# Side-chain swaps in a minibinder against dihydrofolate reductase

The site on this dihydrofolate reductase, from a Gammaproteobacteria bacterium, mixes oily side chains with basic residues and exposed loop backbone. A binder has to cover the nonpolar patches without leaving nearby polar groups short of partners. Binding was never measured; all structures and outcomes here came from computational prediction.

Target sequence: MTLAVICAMSKNRVIGKDNGLPWHLPGDLKHFKQTTLGSPIIMGRKTWESIGRPLPNRINIIVSRSGEIRTDGVKTLSSLADALELAEKSLMNVDSNEIFVIGGAELYKEAFPLAGRLYLTRVDSVIKGDTYLEGFEEADWVEVSRKHFDAANSEGHNYSICVLDRRRNLL

Starting binder, 82 residues: MTIEEAKEYKKNHDLEEVIRFLNGEVLSDEEIGKILRSQHNIEAFLKNVSKFLKKAVKKGKITEEEAKEYAEILVIARDEQF

A model of the two together, with the target as the first chain:
């Protein structure tokens, strides 16, 4: 199995701002849906609250220390380690071999040392935000795929959907 | 454009396409931009949608019933993006 992180960040590594994102990227959510569909997804409580519903056709696992979330179709666990254990067991019942961490910032930071693959949307703008991607070191990763999208209008952003694999240490 | 047409349109289009298809004069470009930037957070999304559609009702651009249908379509379209 492979642990993957999926996220979008600006040139200055912003991944969020109060109550939303300071950008709109046509196609990025479609990429998210297509990439994660059929796989277990792991998220923090704030990300769960932002999405507001279980995402269909994916096993939804929420990491929260502050108690169980009582919504049909989600599982709550107190740590990333426990969430990964549950997600790995559930892979036996699906056609995927990937487990996705989908946010937020704290989980990304915990996941990066463990992840073998990164699905990174790079927004080609410097953008004001209050939440940043931490734990991601470019030198640890090899870009294996990139697809570029031009801004649809003067108020949009150029962005690239990138896939990176963890650089292997041969010795 | 009718609400019924929007319900069919949303099946194959992203949120921005749905909003612009519904009626370009109900919401300003600035209002549409705020909604789109808030689509990742359901609370922020609902706050913006409610605020701007209520304003449109007060201006007589749509009825209260039409505003409720627009809001429902926008929530469904937002949810389908994920």
């Amino acid at each position: 199995m492979t642990l993957a992180v999926i996220c979008a960040m600006s040139k200055n590594r912003v991944i969020g701002k109060d109550n939303g994102l300071p950008w709109h990227l046509p196609g990025d959510l479609k990429h998210f849906k297509q990439t994660t569909l059929g796989s277990p997804i792991i998220m923090g409580r704030k990300t769960w609250e932002s999405i507001g519903r279980p995402l269909p056709n994916r096993i939804n696992i929420i990491v929260s220390r502050s108690g169980e979330i009582r919504t049909d179709g989600v599982k709550t666990l107190s740590s990333l380690a426990d969430a990964l254990e549950l997600a790995e067991k559930s892979l036996m019942n699906v056609d995927s071999n990937e487990i996705f961490v989908i946010g937020g910032a704290e989980l990304y930071k915990e996941a990066f040392p463990l992840a073998g693959r990164l699905y990174l949307t790079r927004v080609d703008s410097v953008i004001k935000g209050d939440t940043y991607l931490e734990g991601f070191e470019e030198a640890d990763w090899v870009e294996v795929s990139r697809k570029h999208f031009d801004a649809a209008n003067s108020e949009g952003h150029n962005y690239s959907i990138c896939v990176l694999d963890r650089r292997r240490n041969l010795l | 454009m009718t609400i019924e047409e929007a319900k069919e349109y949303k099946k194959n289009h992203d949120l921005e396409e749905v909003i612009r298809f519904l009626n370009g004069e109900v919401l300003s470009d600035e209002e549409i931009g705020k909604i789109l930037r808030s689509q990742h957070n359901i609370e922020a999304f609902l706050k913006n949608v409610s605020k701007f559609l209520k304003k449109a009702v007060k201006k007589g651009k749509i009825t209260e019933e039409e505003a409720k249908e627009y809001a429902e379509i926008l929530v469904i379209a937002r949810d389908e993006q994920f």

Every swap was made in the binder, and each variant was built on and compared with the reference, the best design up to that point.

## E16→P and R37→K

E16→P with R37→K was predicted to impair binding. In helix 2, proline packed against target H24, which the glutamate had only grazed; in helix 3, lysine lay against target W23 as arginine had. These contacts did not explain the loss, though proline can strain a helix.

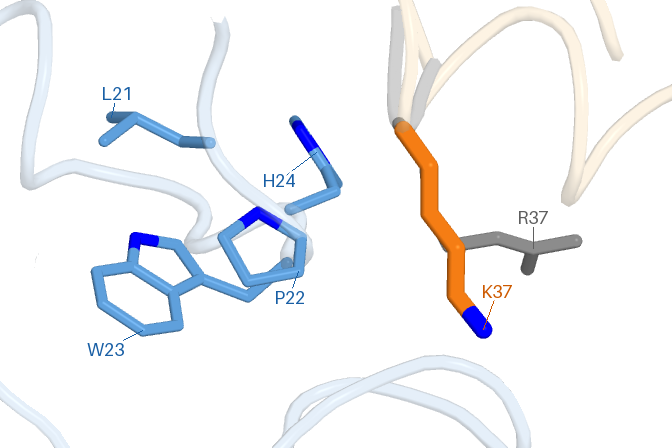
R37→K near target W23 and H24, with the old side chain gray, the new one orange and target residues blue. Dashes in these pictures mark polar contacts in a single prediction; the text counts only contacts that most of the models share.

## E16→D, L36→M, I42→L and F82→Y

Together, E16→D, L36→M, I42→L and F82→Y diminished predicted binding. D16 formed a hydrogen bond to target H24, while M36 and the terminal Y82 kept their predecessors' contacts. L42 retained a backbone hydrogen bond with target S50 but packed against G52 instead of I51. Leaving that hydrophobic partner may have cost more than the new bonds, including one from binder N41 to the target D18 backbone, repaid.

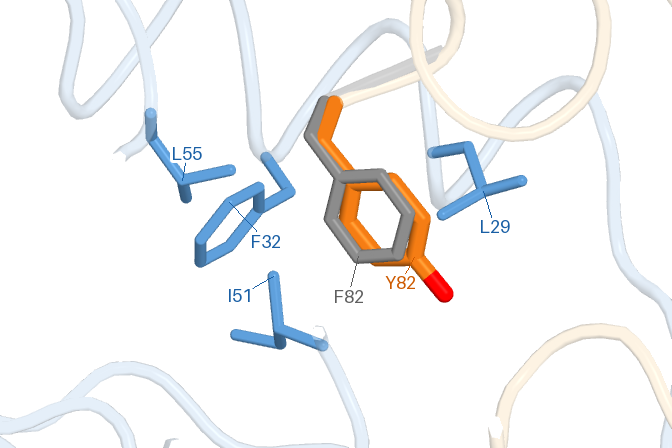
F82→Y among target L29, F32, I51 and L55.

## L36→Y and S38→H

L36→Y and S38→H, both in helix 3, were predicted to impair binding severely, and no reliable complex emerged. L36 had rested against target H24, whereas S38 had no consistent partner. Either new ring could have crowded the helix's approach.

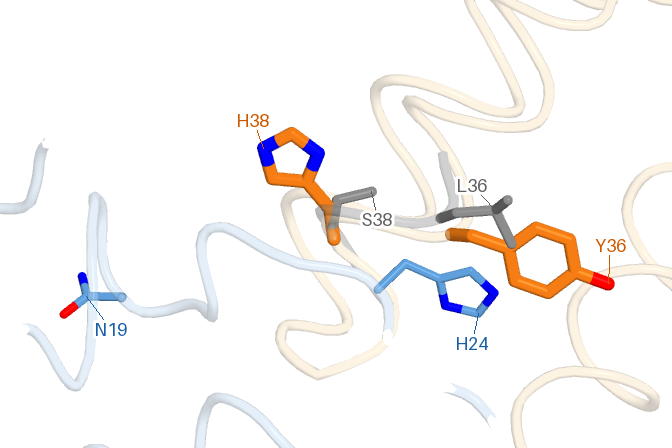
L36→Y and S38→H with target N19 and H24.

## I42→P and D79→R

With I42→P and D79→R, predicted binding fell sharply and the pose became uncertain. Proline lacks an amide hydrogen and could have disturbed the backbone pairing of helix 4 with target S50. In helix 5, arginine replaced the salt-bridge partner of target R53 with a like charge.

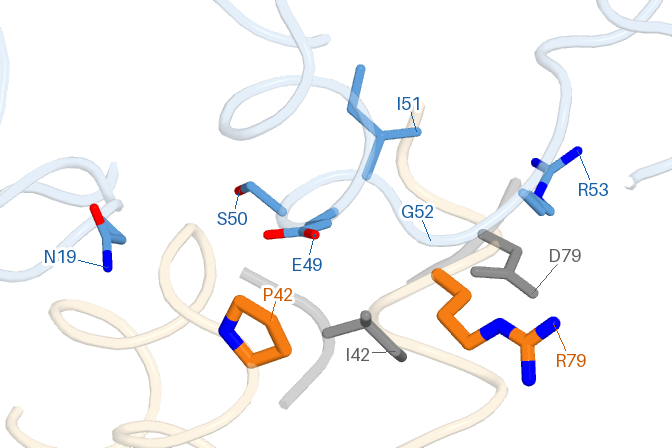
I42→P and D79→R near target S50, I51 and R53.

## N41→L and F82→Y

The pair N41→L and F82→Y was predicted to diminish binding greatly, leaving no trustworthy pose. N41, in the loop before helix 4, had nestled against target N19 and S50. Since Y82 had docked in an earlier variant, the likelier cause was leucine in this polar spot.

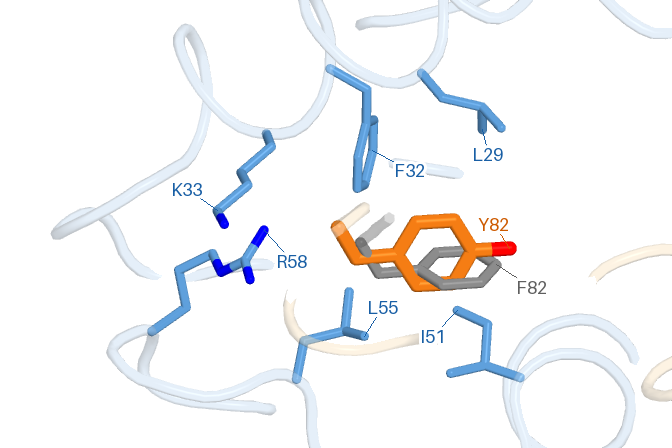
F82→Y with target L29, F32, L55 and R58.

## E16→Q, N41→R, R78→K and F82→R

E16→Q, N41→R, R78→K and F82→R were predicted to impair binding heavily; the binder could not be placed with confidence. R78 had hydrogen-bonded to the backbone of target S50 and I51, which lysine might bridge less readily. F82 had covered target L29 and L55, an unpromising place for a charge. No single swap could be blamed.

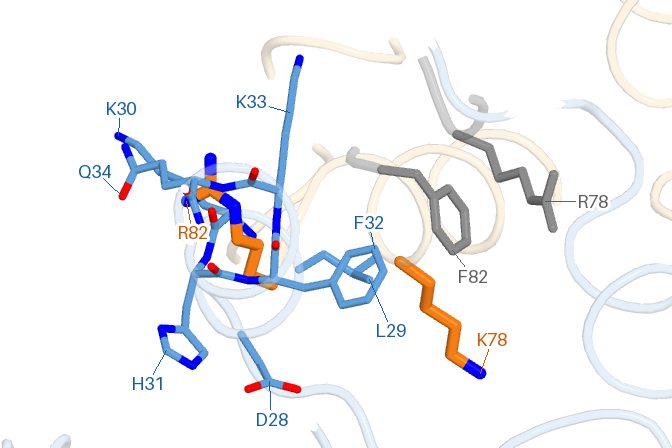
F82→R and R78→K, laid onto the earlier design's pose, with target L29, F32 and K33.

## E16→D and N41→M

Combining E16→D with N41→M brought a large drop in predicted binding and no dependable pose. D16 had previously been compatible with docking, so suspicion fell on methionine, which is longer than asparagine and offers target N19 and S50 no side-chain amide.

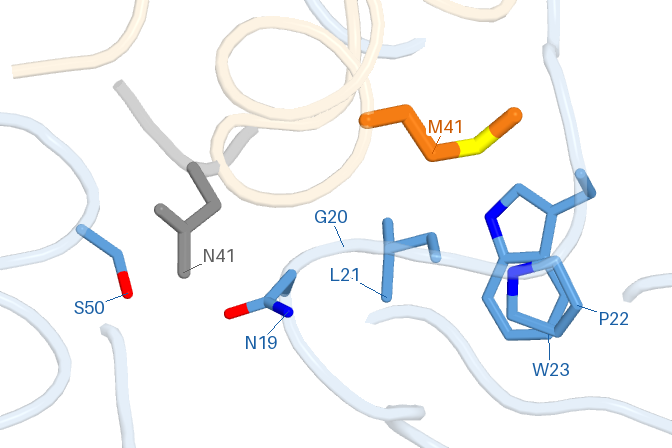
N41→M, laid onto the earlier design's pose, beside target N19, G20 and S50.

## N23→E and K34→N

N23→E and K34→N were predicted to improve binding, and this variant became the reference. Neither the loop position 23 nor position 34 in helix 3 touched the target consistently, before or after. The gain was presumably indirect, perhaps through the binder's fold or its more negative charge.

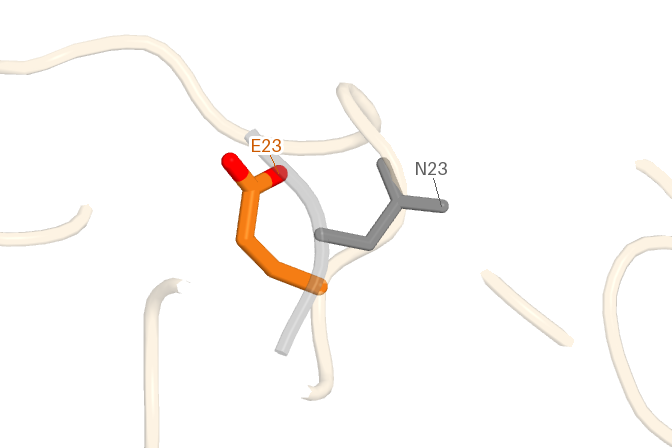
N23→E, with no target residue close enough to be drawn.

## D79→E and Q81→D

D79→E with Q81→D left predicted binding essentially unchanged, so the reference stayed. E79 preserved the packing, salt bridge and backbone hydrogen bond with target R53. Nearby in helix 5, D81 settled against target L29, which glutamine had only brushed. Target H24 exchanged a hydrogen bond from binder Q39 for one from E16.

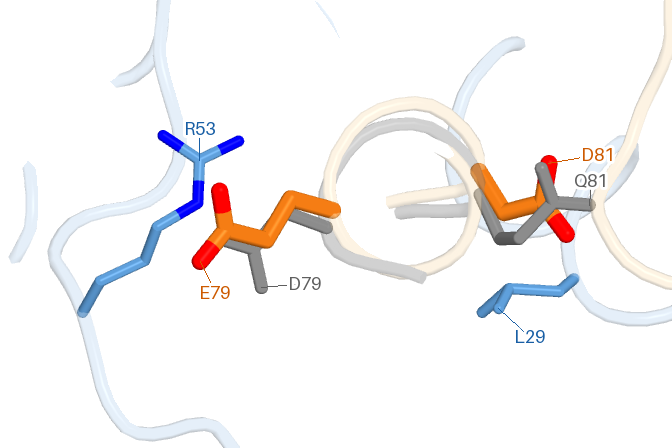
D79→E and Q81→D with target R53 and L29.

## D79→N and Q81→D

D79→N with Q81→D was predicted to boost binding, and both swaps were carried forward. N79 gave up the salt bridge to target R53 but kept the packing and backbone hydrogen bond; D81 again met target L29. Binder Q39 lost its bond to target H24, and N41 its packing on target N19.

Only position 79 differed from the preceding variant, so alongside D81 the neutral amide outperformed glutamate. The salt bridge was evidently dispensable, perhaps because exposed ion pairs gain little over hydration.

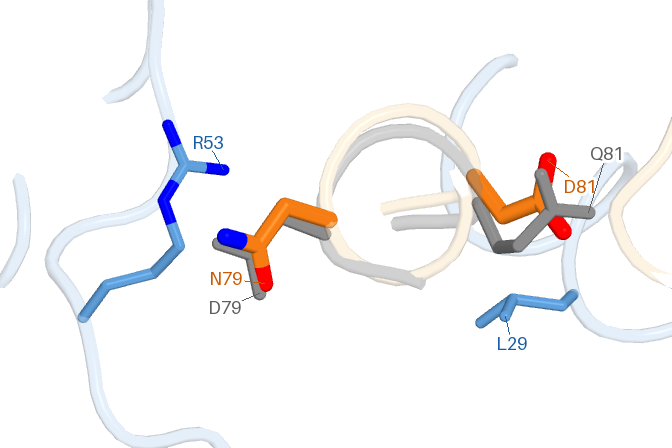
D79→N and Q81→D with target R53 and L29.

## Q39→E, H40→Y, I42→M and F82→R

Q39→E, H40→Y, I42→M and F82→R were predicted to diminish binding markedly. E39 turned from target L29 to hydrogen-bond with H24. The loop residue Y40 added contacts with target W23, H24 and the L25 backbone, and M42 reached target G52. R82 lost phenylalanine's contact with target I51 and set a charge against L29 and L55, a penalty that may have outweighed the added contacts.

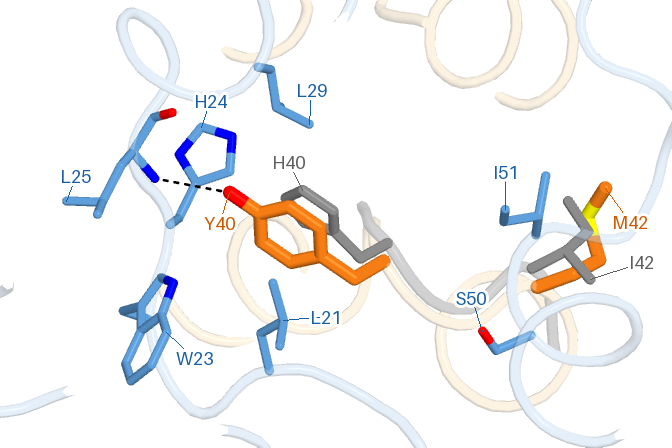
H40→Y and I42→M near target L21, W23, H24, L29 and S50.

## N41→T, E80→Q, D81→V and F82→Y

Predicted binding was greatly impaired by N41→T, E80→Q, D81→V and F82→Y, with no credible pose. In the reference, N41 had hydrogen-bonded to the target N19 backbone, which the shorter threonine might not reach. The other swaps altered the C-terminal segment facing target K33 and L29, so the cause remained ambiguous.

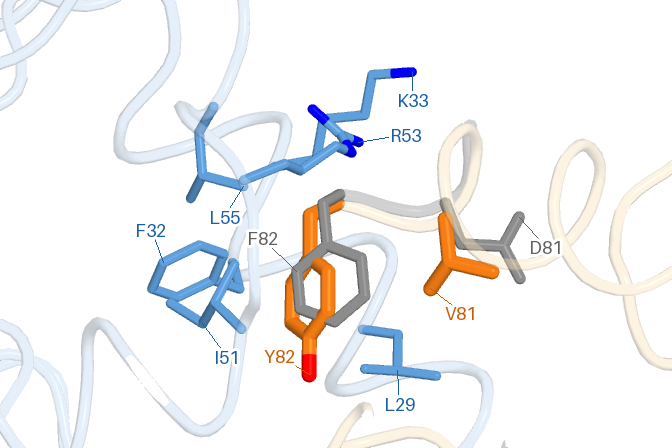
F82→Y and D81→V with target L29, K33, I51 and L55.

## R37→Y, H40→S, N41→K and F82→E

The set R37→Y, H40→S, N41→K and F82→E was predicted to impair binding drastically, and docking was unresolved. R37 had lain against target W23 and H24. Serine removed the ring covering target L21 and L29, lysine replaced the compact amide at 41, and glutamate put an acid where phenylalanine had met hydrophobic residues. Any could have contributed.

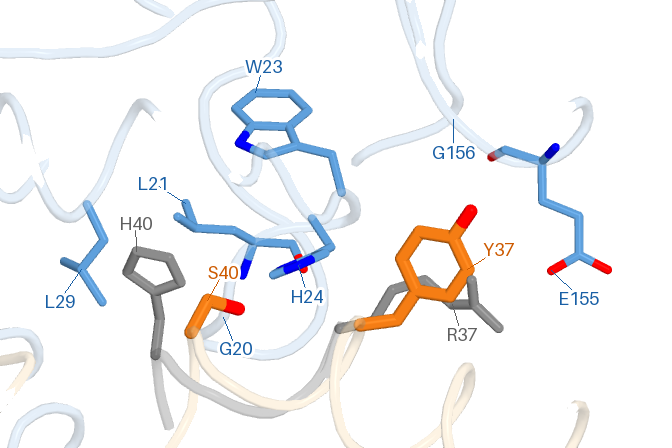
R37→Y and H40→S, laid onto the earlier design's pose, near target L21, W23, H24 and L29.

## V26→G and H40→Y

V26→G plus H40→Y diminished predicted binding. Tyrosine covered target L21 and L29 as histidine had, while binder R37 and N41 picked up packing on target P22 and N19, respectively. The contacts thus showed no defect. Glycine, in a loop without steady target contact, may have loosened the binder's fold.

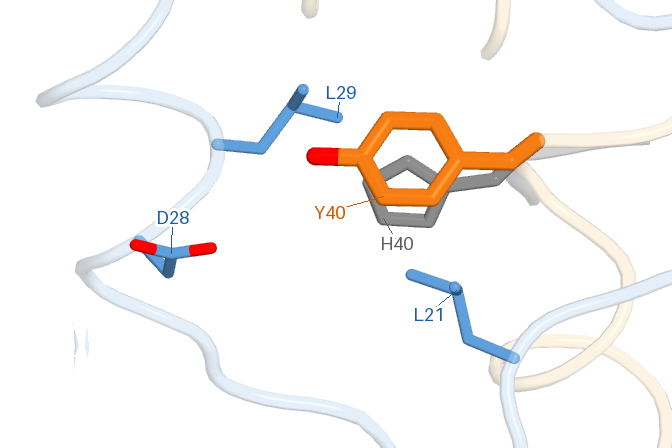
H40→Y with target L21, D28 and L29.

## L36→M and Q39→M

L36→M and Q39→M were predicted to impair binding. These helix 3 positions kept their respective partners, target H24 and L29, and binder N41 gained packing on target N19. The contacts gave no explanation, although flexible methionines can cost more entropy to fix in place.

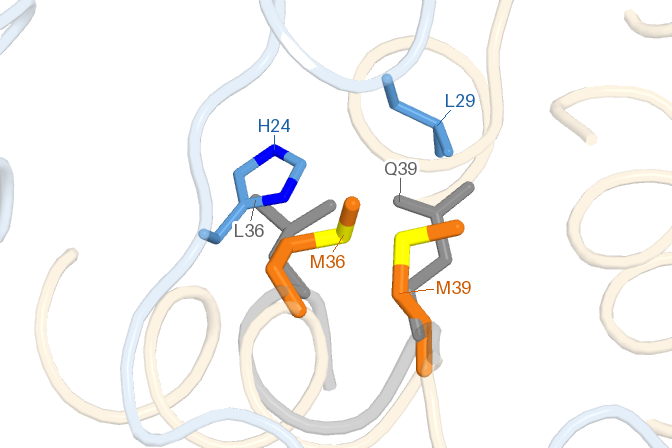
Q39→M and L36→M with target L29 and H24.

## E80→Y and F82→S

Under E80→Y and F82→S, predicted binding dropped steeply and no convincing pose remained. E80 had bonded to target K33 through its backbone, which tyrosine could in principle also do. Serine, however, was too small to cover target L29, I51 and L55, making it the more plausible cause.

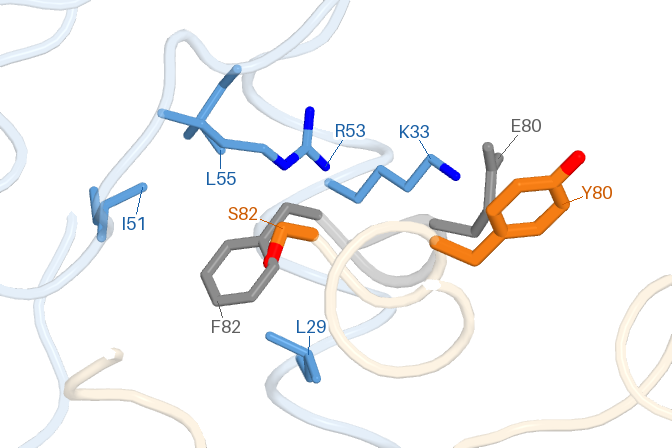
F82→S and E80→Y with target L29, K33, I51 and L55.

## I3→V, I19→L, H40→Y and I73→V

I3→V, I19→L, H40→Y and I73→V were predicted to improve binding, and all four entered the reference. Y40 packed against target L21 and L29, suitable partners for an aromatic ring, while binder E16 and N41 gained packing on target H24 and N19, respectively. The other swaps, in helices 1, 2 and 5, lay off the interface and may have adjusted internal packing. Having also appeared in two poorer variants, Y40 could not take the credit alone.

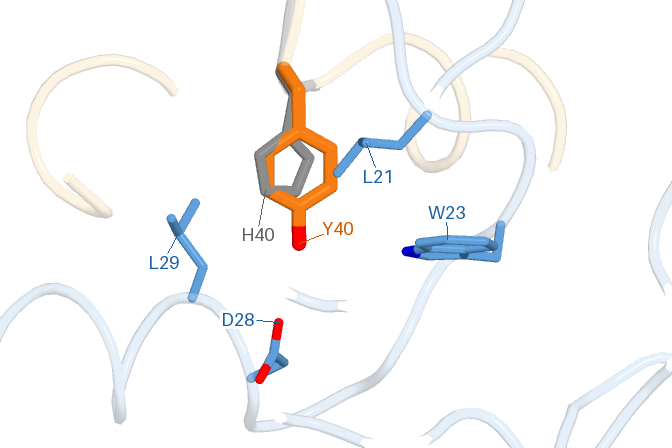
H40→Y with target L21, W23, D28 and L29.

## E16→K, L36→E, I42→F and F82→E

E16→K, L36→E, I42→F and F82→E were predicted to diminish binding severely, yielding no reliable pose, and the reference was kept. The first two changed both residues packed against target H24, one of them its hydrogen-bond partner. F42 added bulk beside target I51 and G52, and E82 brought an acid to target L29 and L55. Their effects could not be separated.

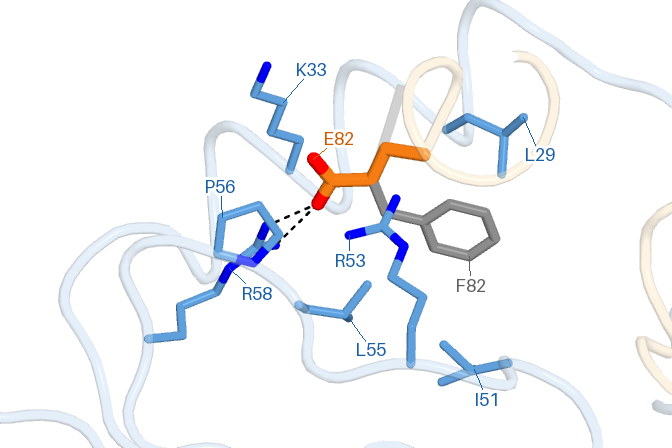
F82→E with target L29, I51, L55 and R58.

## The resulting design

The best design carried I3→V, I19→L, N23→E, K34→N, H40→Y, I73→V, D79→N and Q81→D. Its interface was modelled with confidence, and it was predicted to bind far better than the starting binder.

Final sequence: MTVEEAKEYKKNHDLEEVLRFLEGEVLSDEEIGNILRSQYNIEAFLKNVSKFLKKAVKKGKITEEEAKEYAEVLVIARNEDF

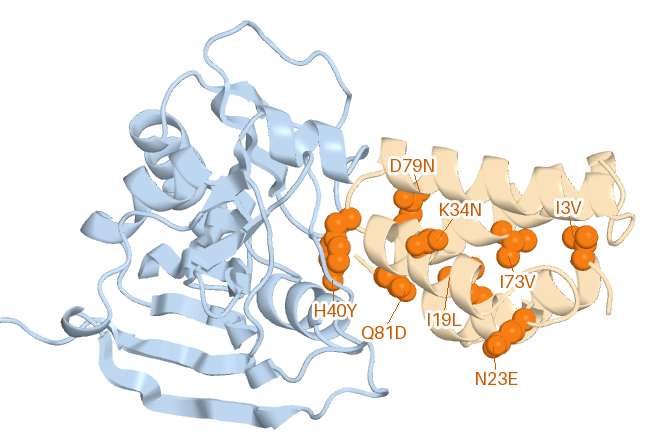
The whole final complex, with the target pale blue, the binder pale orange and side chains that differ from the start as orange spheres.

## What the target wants from a binder

The predictions favored a compact amide at binder position 41, against target N19 and S50, and phenylalanine at 82, covering target L29 and L55 while its backbone bonded to R58. Beside target S50, I51 and G52, they favored I42, which paired backbone with backbone, and the hydrogen bonds of R78. Every variant altering these positions fared worse, though always with accompanying swaps.

Elsewhere, the preferred designs held a ring at 40 over target L21 and L29, E16 and L36 against target H24, and Q39 and D81 against target L29. Binder E80 offered its backbone to target K33, and a neutral amide at 79 sufficed beside target R53.

The predictions argued against hydrophobic or long basic residues at 41, charged or small residues at 82, and, more tentatively, proline at 16 or 42 and arginine facing target R53. Extra contacts did not guarantee better predicted binding, and swaps away from the interface could improve it.